# Designing a nanobody against a Sel1 repeat protein from Bartonella australis

How does a binder grip a surface made largely of amides? This site on a Sel1 domain repeat-containing protein from Bartonella australis is rich in glutamine and exposed backbone, with a few hydrophobic and charged side chains among its helices and loops. Water already satisfies such polar groups, so a binder has to replace the hydrogen bonds it displaces.

Target sequence: MYDYGQGAAQDYPEAVKWYQLAAQQGHALAQHNLGIIHRDGLGAAQNYEAAYMWSIVSLSQQQNFRTLRLRDHVASQLSQKQIARAQKATQLCINSDYKNC

Starting nanobody: EVQLQASGGGLVQAGGSLRLSCAASGRTFSINRMAWFRQAPGKEREFVTAINMNLGLTSYTDSVKGRFTISRDNAKNTVYLEMNSLKPEDTAVYYCATALPGRQGRTRSLSLYDYWGQGTQVTVSS

A model of the two together, with the target as the first chain:
């Protein structure tokens, strides 16, 4: 099995849907994997602001060195304005209990 | 084992303010999340607010947004709830709660939280 819960024959958009459902239930590993998906554009468009947001949401659930490295890497690719925007999106996601992410 | 002590409740007139505190003791080195719930007589315990202790990220139920502010003091393993513009419907026993390390789930769910304080009464008169 690969990192996305399905065999290599499964398309990435279906795997992304599974991670989204689990992330909405507060599963830190799924939230981390959505961060990776958005960093690398795996079944979703590459989006470093979304990757940043998901890494922080995951860290709010569980500290994880891999997730810290993900956050730091994507942050290094963002301007201060982009980081501020992603932080606001993070607050909205958490405040809605993962419903509005 | 974690023990939680909530304090700061009392009687206040509508429009007034109170500050609650919740101090954690025992095995506190891995406390990551602390939350306030409240329970009015005859009602189910409901989510009020939560804070992530290491990141400072907060969540509020809609009815208290803009009136209540949660904050933390990590050195004391303590959270505070500043309650402003209090209304009679805020009358309840306020409980603080925390989850075991590695617990995952929805922050507003009662089942996420493993340790609960005994509560402090807040009464808002009109």

Every structure and outcome here is computed, and nothing is measured in a laboratory. Numbering is sequential along each chain and follows no antibody scheme.

In the starting model, the nanobody's CDR2 lies against the target helices bearing Leu59, Ser60, Gln91 and Ile94, while CDR3 reaches target Gly26, Ala28, Gln61 and Asp97. Each mutant is made from, and compared with, the current lead, which is initially this starting design.

## Gln104Gly

What does Gln104Gly do to predicted affinity for the target?

It reduces it sharply, and the starting design remains the lead. In CDR3, Gln104 rests against target Ala28 and hydrogen bonds to that residue's backbone and to target Gln62. With glycine, no reliable bound arrangement emerges. Losing the side chain and loosening the loop could both contribute.

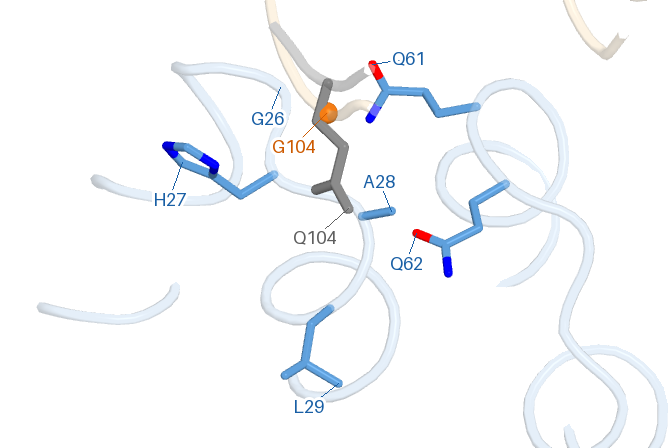
Gln104Gly is shown near target Ala28, Gln61 and Gln62, with the old residue gray, the new one orange and the target's residues blue. Only one of the repeated predictions is pictured each time, with dashes for its possible hydrogen bonds; some don't hold up in repeat predictions, and the text doesn't count them.

## Arg33Asp

Is Arg33Asp expected to make a better or a worse binder?

A far worse one, so arginine stays. Arg33, in CDR1, donates a hydrogen bond to target Gln61, while the mutant cannot be placed on the target with confidence. A short, negative side chain is probably a poor stand-in for a long, positive one, whether at the interface or within the nanobody.

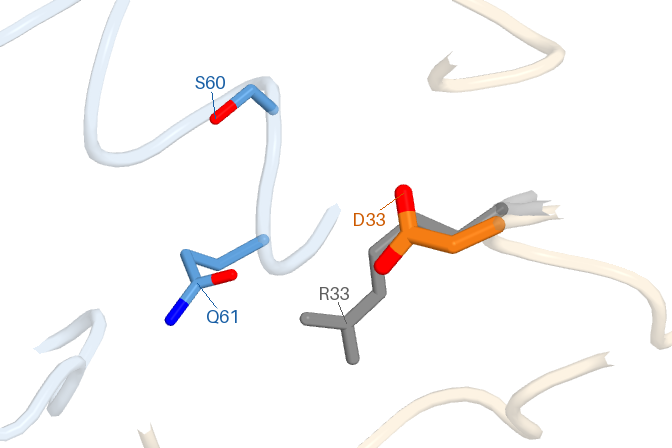
Arg33Asp is laid onto the earlier design's pose beside target Ser60 and Gln61.

## Asn54Arg

Is Asn54Arg predicted to improve, impair or maintain binding?

It likely improves it, and this mutant becomes the current lead. Asn54, in CDR2, only grazes target Gln63. Arginine lies against Gln63 and hydrogen bonds to the backbone of target Leu59, suggesting that its length bridges a gap asparagine cannot.

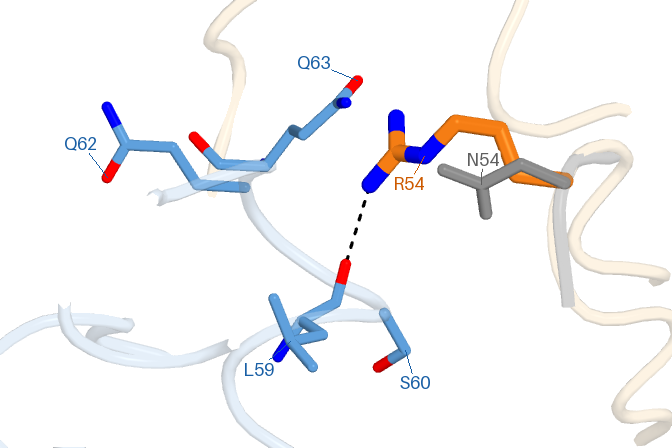
Asn54Arg is shown with target Leu59, Ser60, Gln62 and Gln63.

## Leu57Phe and Pro101Asn

With Leu57Phe and Pro101Asn together, is modelled binding stronger or weaker?

Stronger, and both substitutions are carried forward. In CDR2, Leu57 only skims the target, whereas phenylalanine settles against target Ile56, Thr90, Gln91 and Ile94. In CDR3, Pro101 has no steady contact, and asparagine just brushes target Gln61.

Elsewhere, binder Ser59 gains packing against target Asn95, and target Gln61 loses its hydrogen bond from binder Arg33 but pairs backbone to backbone with binder Gly102. Fuller packing or a loop freed from proline could explain the gain, so neither substitution can claim it alone.

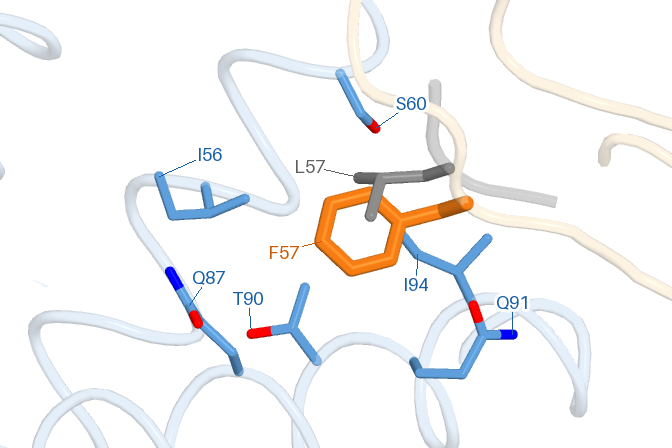
Leu57Phe is shown among target Ile56, Thr90, Gln91 and Ile94.

## Ser59Gly and Thr107Ser

Is predicted binding better after Ser59Gly and Thr107Ser, or not?

It is worse, and neither is kept. Ser59, in CDR2, sits against target Asn95 and hydrogen bonds to its backbone, while glycine hardly reaches it. At CDR3 position 107, serine preserves threonine's main-chain hydrogen bond to target Asp97. Target Gln61 also switches back from binder Gly102 to Arg33. The contacts point toward position 59, though this pair cannot establish that.

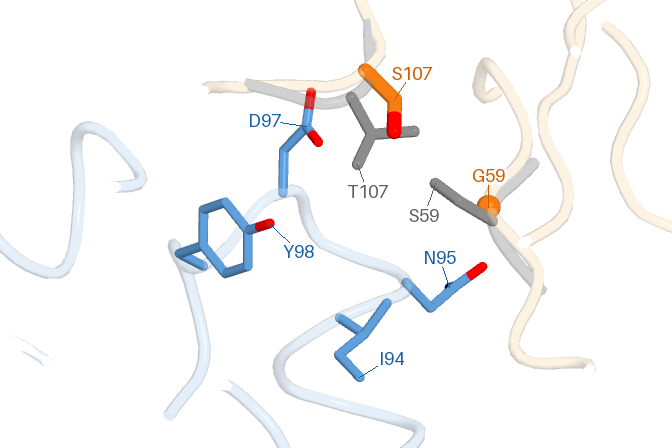
Ser59Gly and Thr107Ser are shown with target Ile94, Asn95, Asp97 and Tyr98.

## Ser59Gly

Does Ser59Gly alone give a poorer predicted binder than the current lead?

Yes, a poorer one, so serine stays. The hydrogen bond and packing with target Asn95 vanish again, and a salt bridge gained between binder Arg106 and target Asp97 does not compensate. This substitution is enough to do harm, probably because it removes the hydroxyl or makes the backbone more flexible.

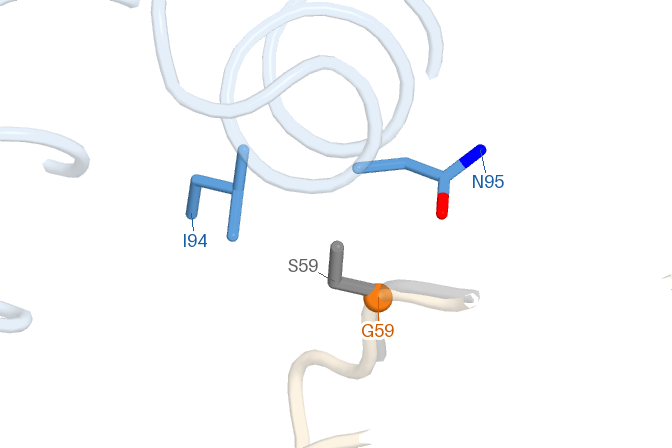
Ser59Gly is shown beside target Ile94 and Asn95.

## Gly105Gln

What does Gly105Gln do to computed affinity?

It lowers it greatly, and the lead is unchanged. Gly105, in CDR3, uses its main chain to hydrogen bond with target Gln61 and the backbone of target Gly26. Glutamine loses those bonds and makes only glancing contact with target Gln25, Gly26, Gln61 and Tyr98. This close approach seems to need glycine's small size or unusual backbone angles.

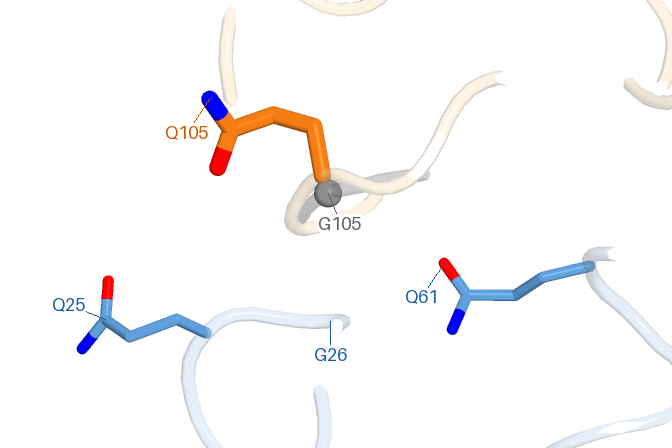
Gly105Gln is shown with target Gln25, Gly26 and Gln61.

## Leu55Ile and Phe57Glu

Do Leu55Ile and Phe57Glu make a better or a worse predicted binder?

A much worse one, and both are dropped. In the lead's CDR2, Leu55 leans on target Ser60 and Phe57 covers the patch around target Ile56 and Ile94. The mutant yields no trustworthy complex. Burying a carboxylate against isoleucines should be costly, but the altered branching at position 55 may also matter.

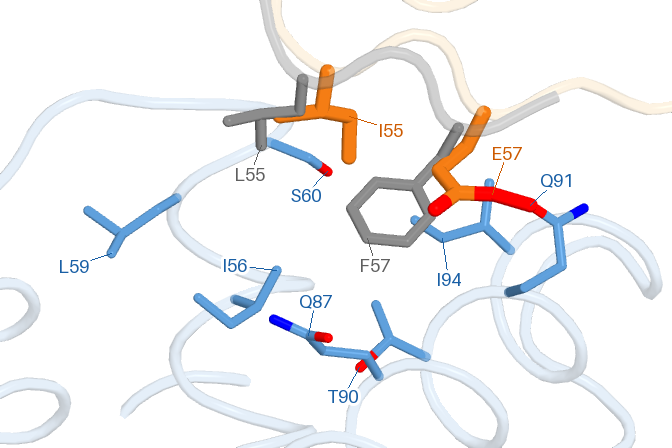
Leu55Ile and Phe57Glu are shown with target Ile56, Leu59, Ser60, Thr90, Gln91 and Ile94.

## Phe57His

Is Phe57His expected to improve, impair or maintain binding?

It likely maintains it, and the lead keeps phenylalanine. Histidine holds on to target Ile94 but gives up the packing against target Ile56, Thr90 and Gln91. Broad coverage of this patch therefore appears dispensable, and a smaller, more polar ring is tolerated.

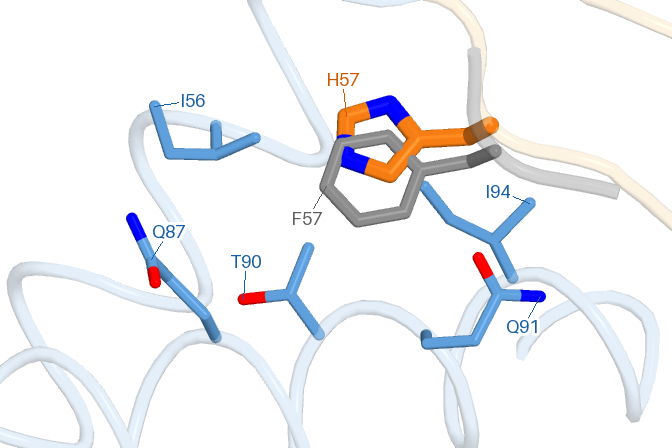
Phe57His is shown near target Ile56, Thr90, Gln91 and Ile94.

## Leu55Tyr

Which word fits the modelled binding of Leu55Tyr, stronger or weaker?

Stronger, making this mutant the current lead. Leucine rests only on target Ser60. Tyrosine keeps that contact, extends over target Leu59 and hydrogen bonds to target Gln63. A flat ring with a polar tip plausibly suits a spot where a hydrophobic side chain lies near an amide.

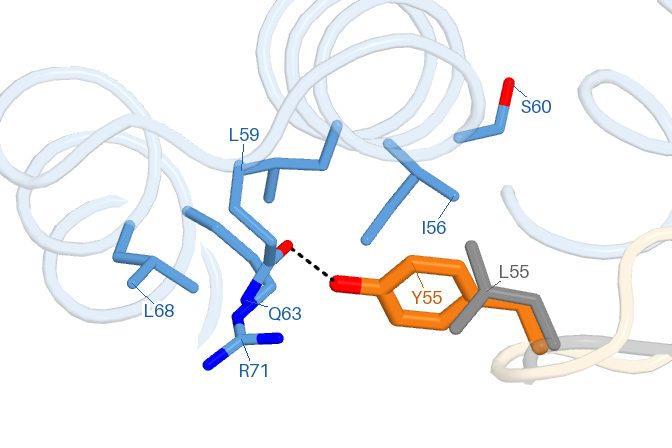
Leu55Tyr is shown with target Leu59, Ser60, Gln63, Leu68 and Arg71.

## Ser109Asp

Is computed binding any better after Ser109Asp?

It is about unchanged, and the mutant is not adopted. Neither side chain at this CDR3 position touches the target steadily. Nearby, binder Thr107 gains a hydrogen bond and Arg108 a salt bridge, both with target Asp97. Binder Ser59 moves its hydrogen bond from the backbone of target Asn95 to that of Ile94 and stops packing against Asn95. These gains and losses may cancel.

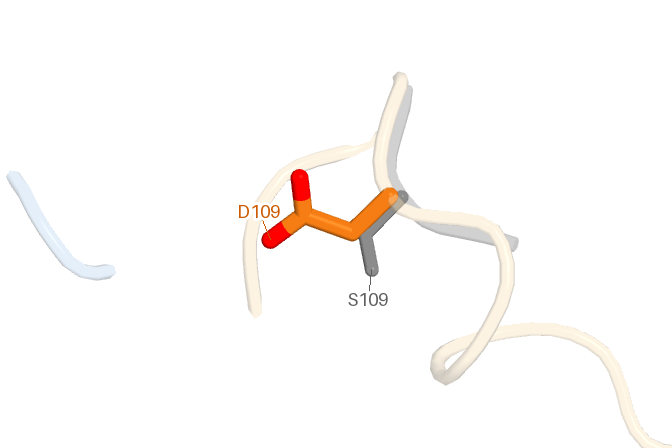
Ser109Asp is shown with no target residue close enough to be drawn.

## Arg54Leu and Gln104Tyr

Is the mutant with Arg54Leu and Gln104Tyr predicted to bind more poorly than the current lead?

Yes, far more poorly, so neither is retained. Leucine at CDR2 position 54 meets target Gln63, as arginine does. Tyrosine at CDR3 position 104 lies against target His27, Ala28 and Gln61 but lacks glutamine's hydrogen bonds to Gln62 and the Ala28 backbone. New contacts from binder Asn32 and Arg33 to target Gln61 bring no rescue. Taken with Gln104Gly, this suggests the amide matters, although removing the charge at position 54 may share the blame.

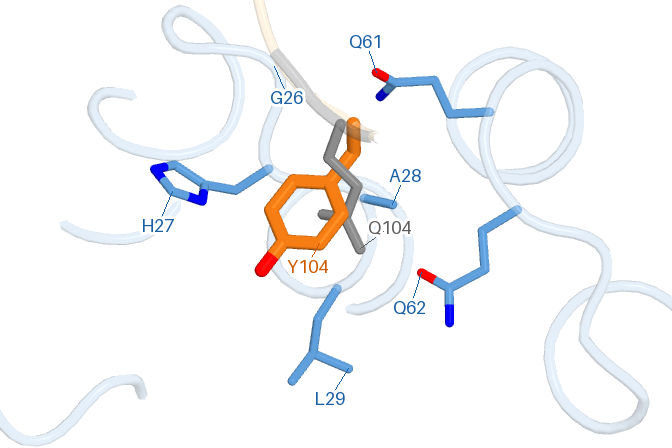
Gln104Tyr is shown with target His27, Ala28, Gln61 and Gln62.

## Phe57Leu and Ser109Asp

What do Phe57Leu and Ser109Asp together do to predicted affinity?

They raise it, and both enter the lead. The restored leucine fits against target Thr90, Gln91 and Ile94, without phenylalanine's packing against Ile56. Asp109 still has no steady partner, and binder Ser59 no longer rests on target Asn95. Since Ser109Asp alone is neutral in the same background, the gain presumably comes from leucine or from the combination. The contacts do not explain it.

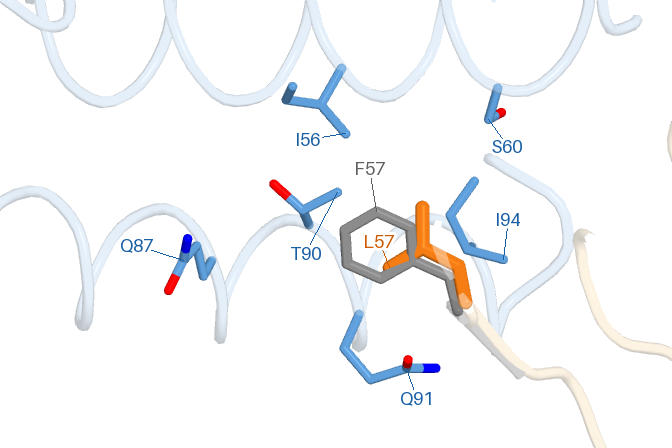
Phe57Leu is shown among target Ile56, Thr90, Gln91 and Ile94.

## Arg106Tyr

Does Arg106Tyr make a better or a worse binder in the model?

A better one, and it becomes the current lead. Arg106, in CDR3, lies against target Gln25 and Asp97 but brings its positive charge close to target Lys99. Tyrosine keeps that packing and adds target Tyr98, so relief of repulsion and aromatic contact are both plausible causes.

The surroundings adjust too. The main chain of binder Gly105 trades its hydrogen bond with target Gly26 for one with Tyr98, binder Gln104 settles against target Gln61, and binder Ser59 shifts its bond from the backbone of target Asn95 to that of Ile94.

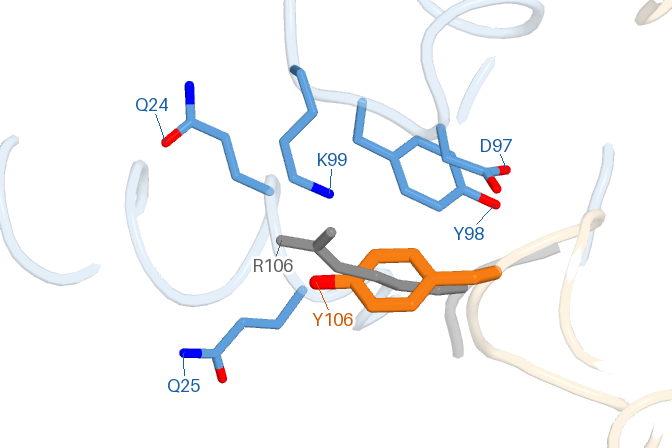
Arg106Tyr is shown with target Gln25, Asp97, Tyr98 and Lys99.

## Arg54Lys and Arg108Asn

Are Arg54Lys and Arg108Asn predicted to improve, impair or maintain binding?

They likely impair it severely, and both arginines stay. Arg54 rests on target Gln63. Arg108, in CDR3, forms a salt bridge and a main-chain hydrogen bond with target Asp97, and also bonds to the backbone of target Asn95. The mutant has no dependable placement. Short, neutral asparagine cannot form a salt bridge, making it the likelier cause, but the milder change to lysine is not tested separately.

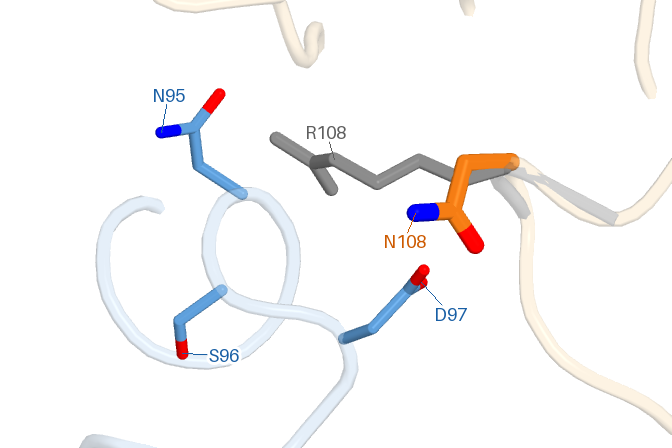
Arg108Asn is laid onto the earlier design's pose beside target Asn95, Ser96 and Asp97.

## Arg33His

Is binding expected to be stronger or weaker with Arg33His?

Much weaker, so the lead stands. Arg33 now only brushes target Ser60, Gln61 and Tyr98, yet histidine leaves the complex without a convincing arrangement. Such light contacts do not explain the loss. Since aspartate also fares badly, arginine may help through its charge or by supporting the neighbouring loops.

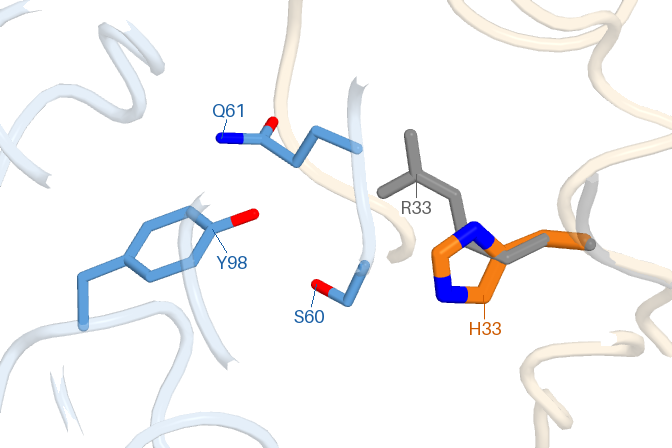
Arg33His is laid onto the earlier design's pose near target Ser60, Gln61 and Tyr98.

## The resulting design

The best design overall is the lead produced by Arg106Tyr: EVQLQASGGGLVQAGGSLRLSCAASGRTFSINRMAWFRQAPGKEREFVTAINMRYGLTSYTDSVKGRFTISRDNAKNTVYLEMNSLKPEDTAVYYCATALNGRQGYTRDLSLYDYWGQGTQVTVSS

It differs from the start by Asn54Arg, Leu55Tyr, Pro101Asn, Arg106Tyr and Ser109Asp, with position 57 back at leucine. Its predicted binding is far better than the starting nanobody's, and its interface is modelled with confidence.

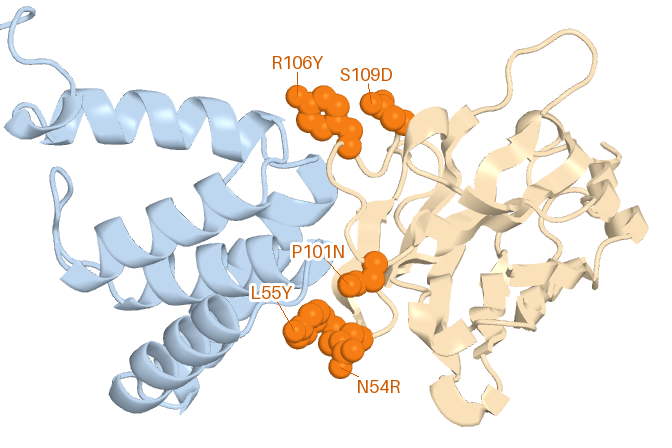
The whole final complex is shown with the target pale blue, the binder pale orange and the side chains that differ from the start as orange spheres.

## What does this target want from a binder?

In CDR2, the predictions favor side chains that combine reach with polar ends: Arg54 against target Gln63, and Tyr55 across target Leu59, Ser60 and Gln63. Position 57 suits an uncharged side chain against target Ile94, with leucine in the best design and rings tolerated. Binder Ser59 offers a hydroxyl to the target backbone, while the main chain of Thr58 and framework Tyr60 holds target Gln91 and Asn95.

In CDR3, they favor an amide at 104 for target Ala28 and Gln62, glycine at 105 for a close approach, and a neutral aromatic at 106 beside target Tyr98. Binder Thr107 and a positive Arg108 engage target Asp97.

The predictions argue against replacing binder Arg33, however lightly it touches, enlarging Gly105, or stripping the side chain from Ser59 or Gln104. An acid at 57, a ring at 104 and loss of the charge at 108 also look risky, although each is seen only alongside another substitution.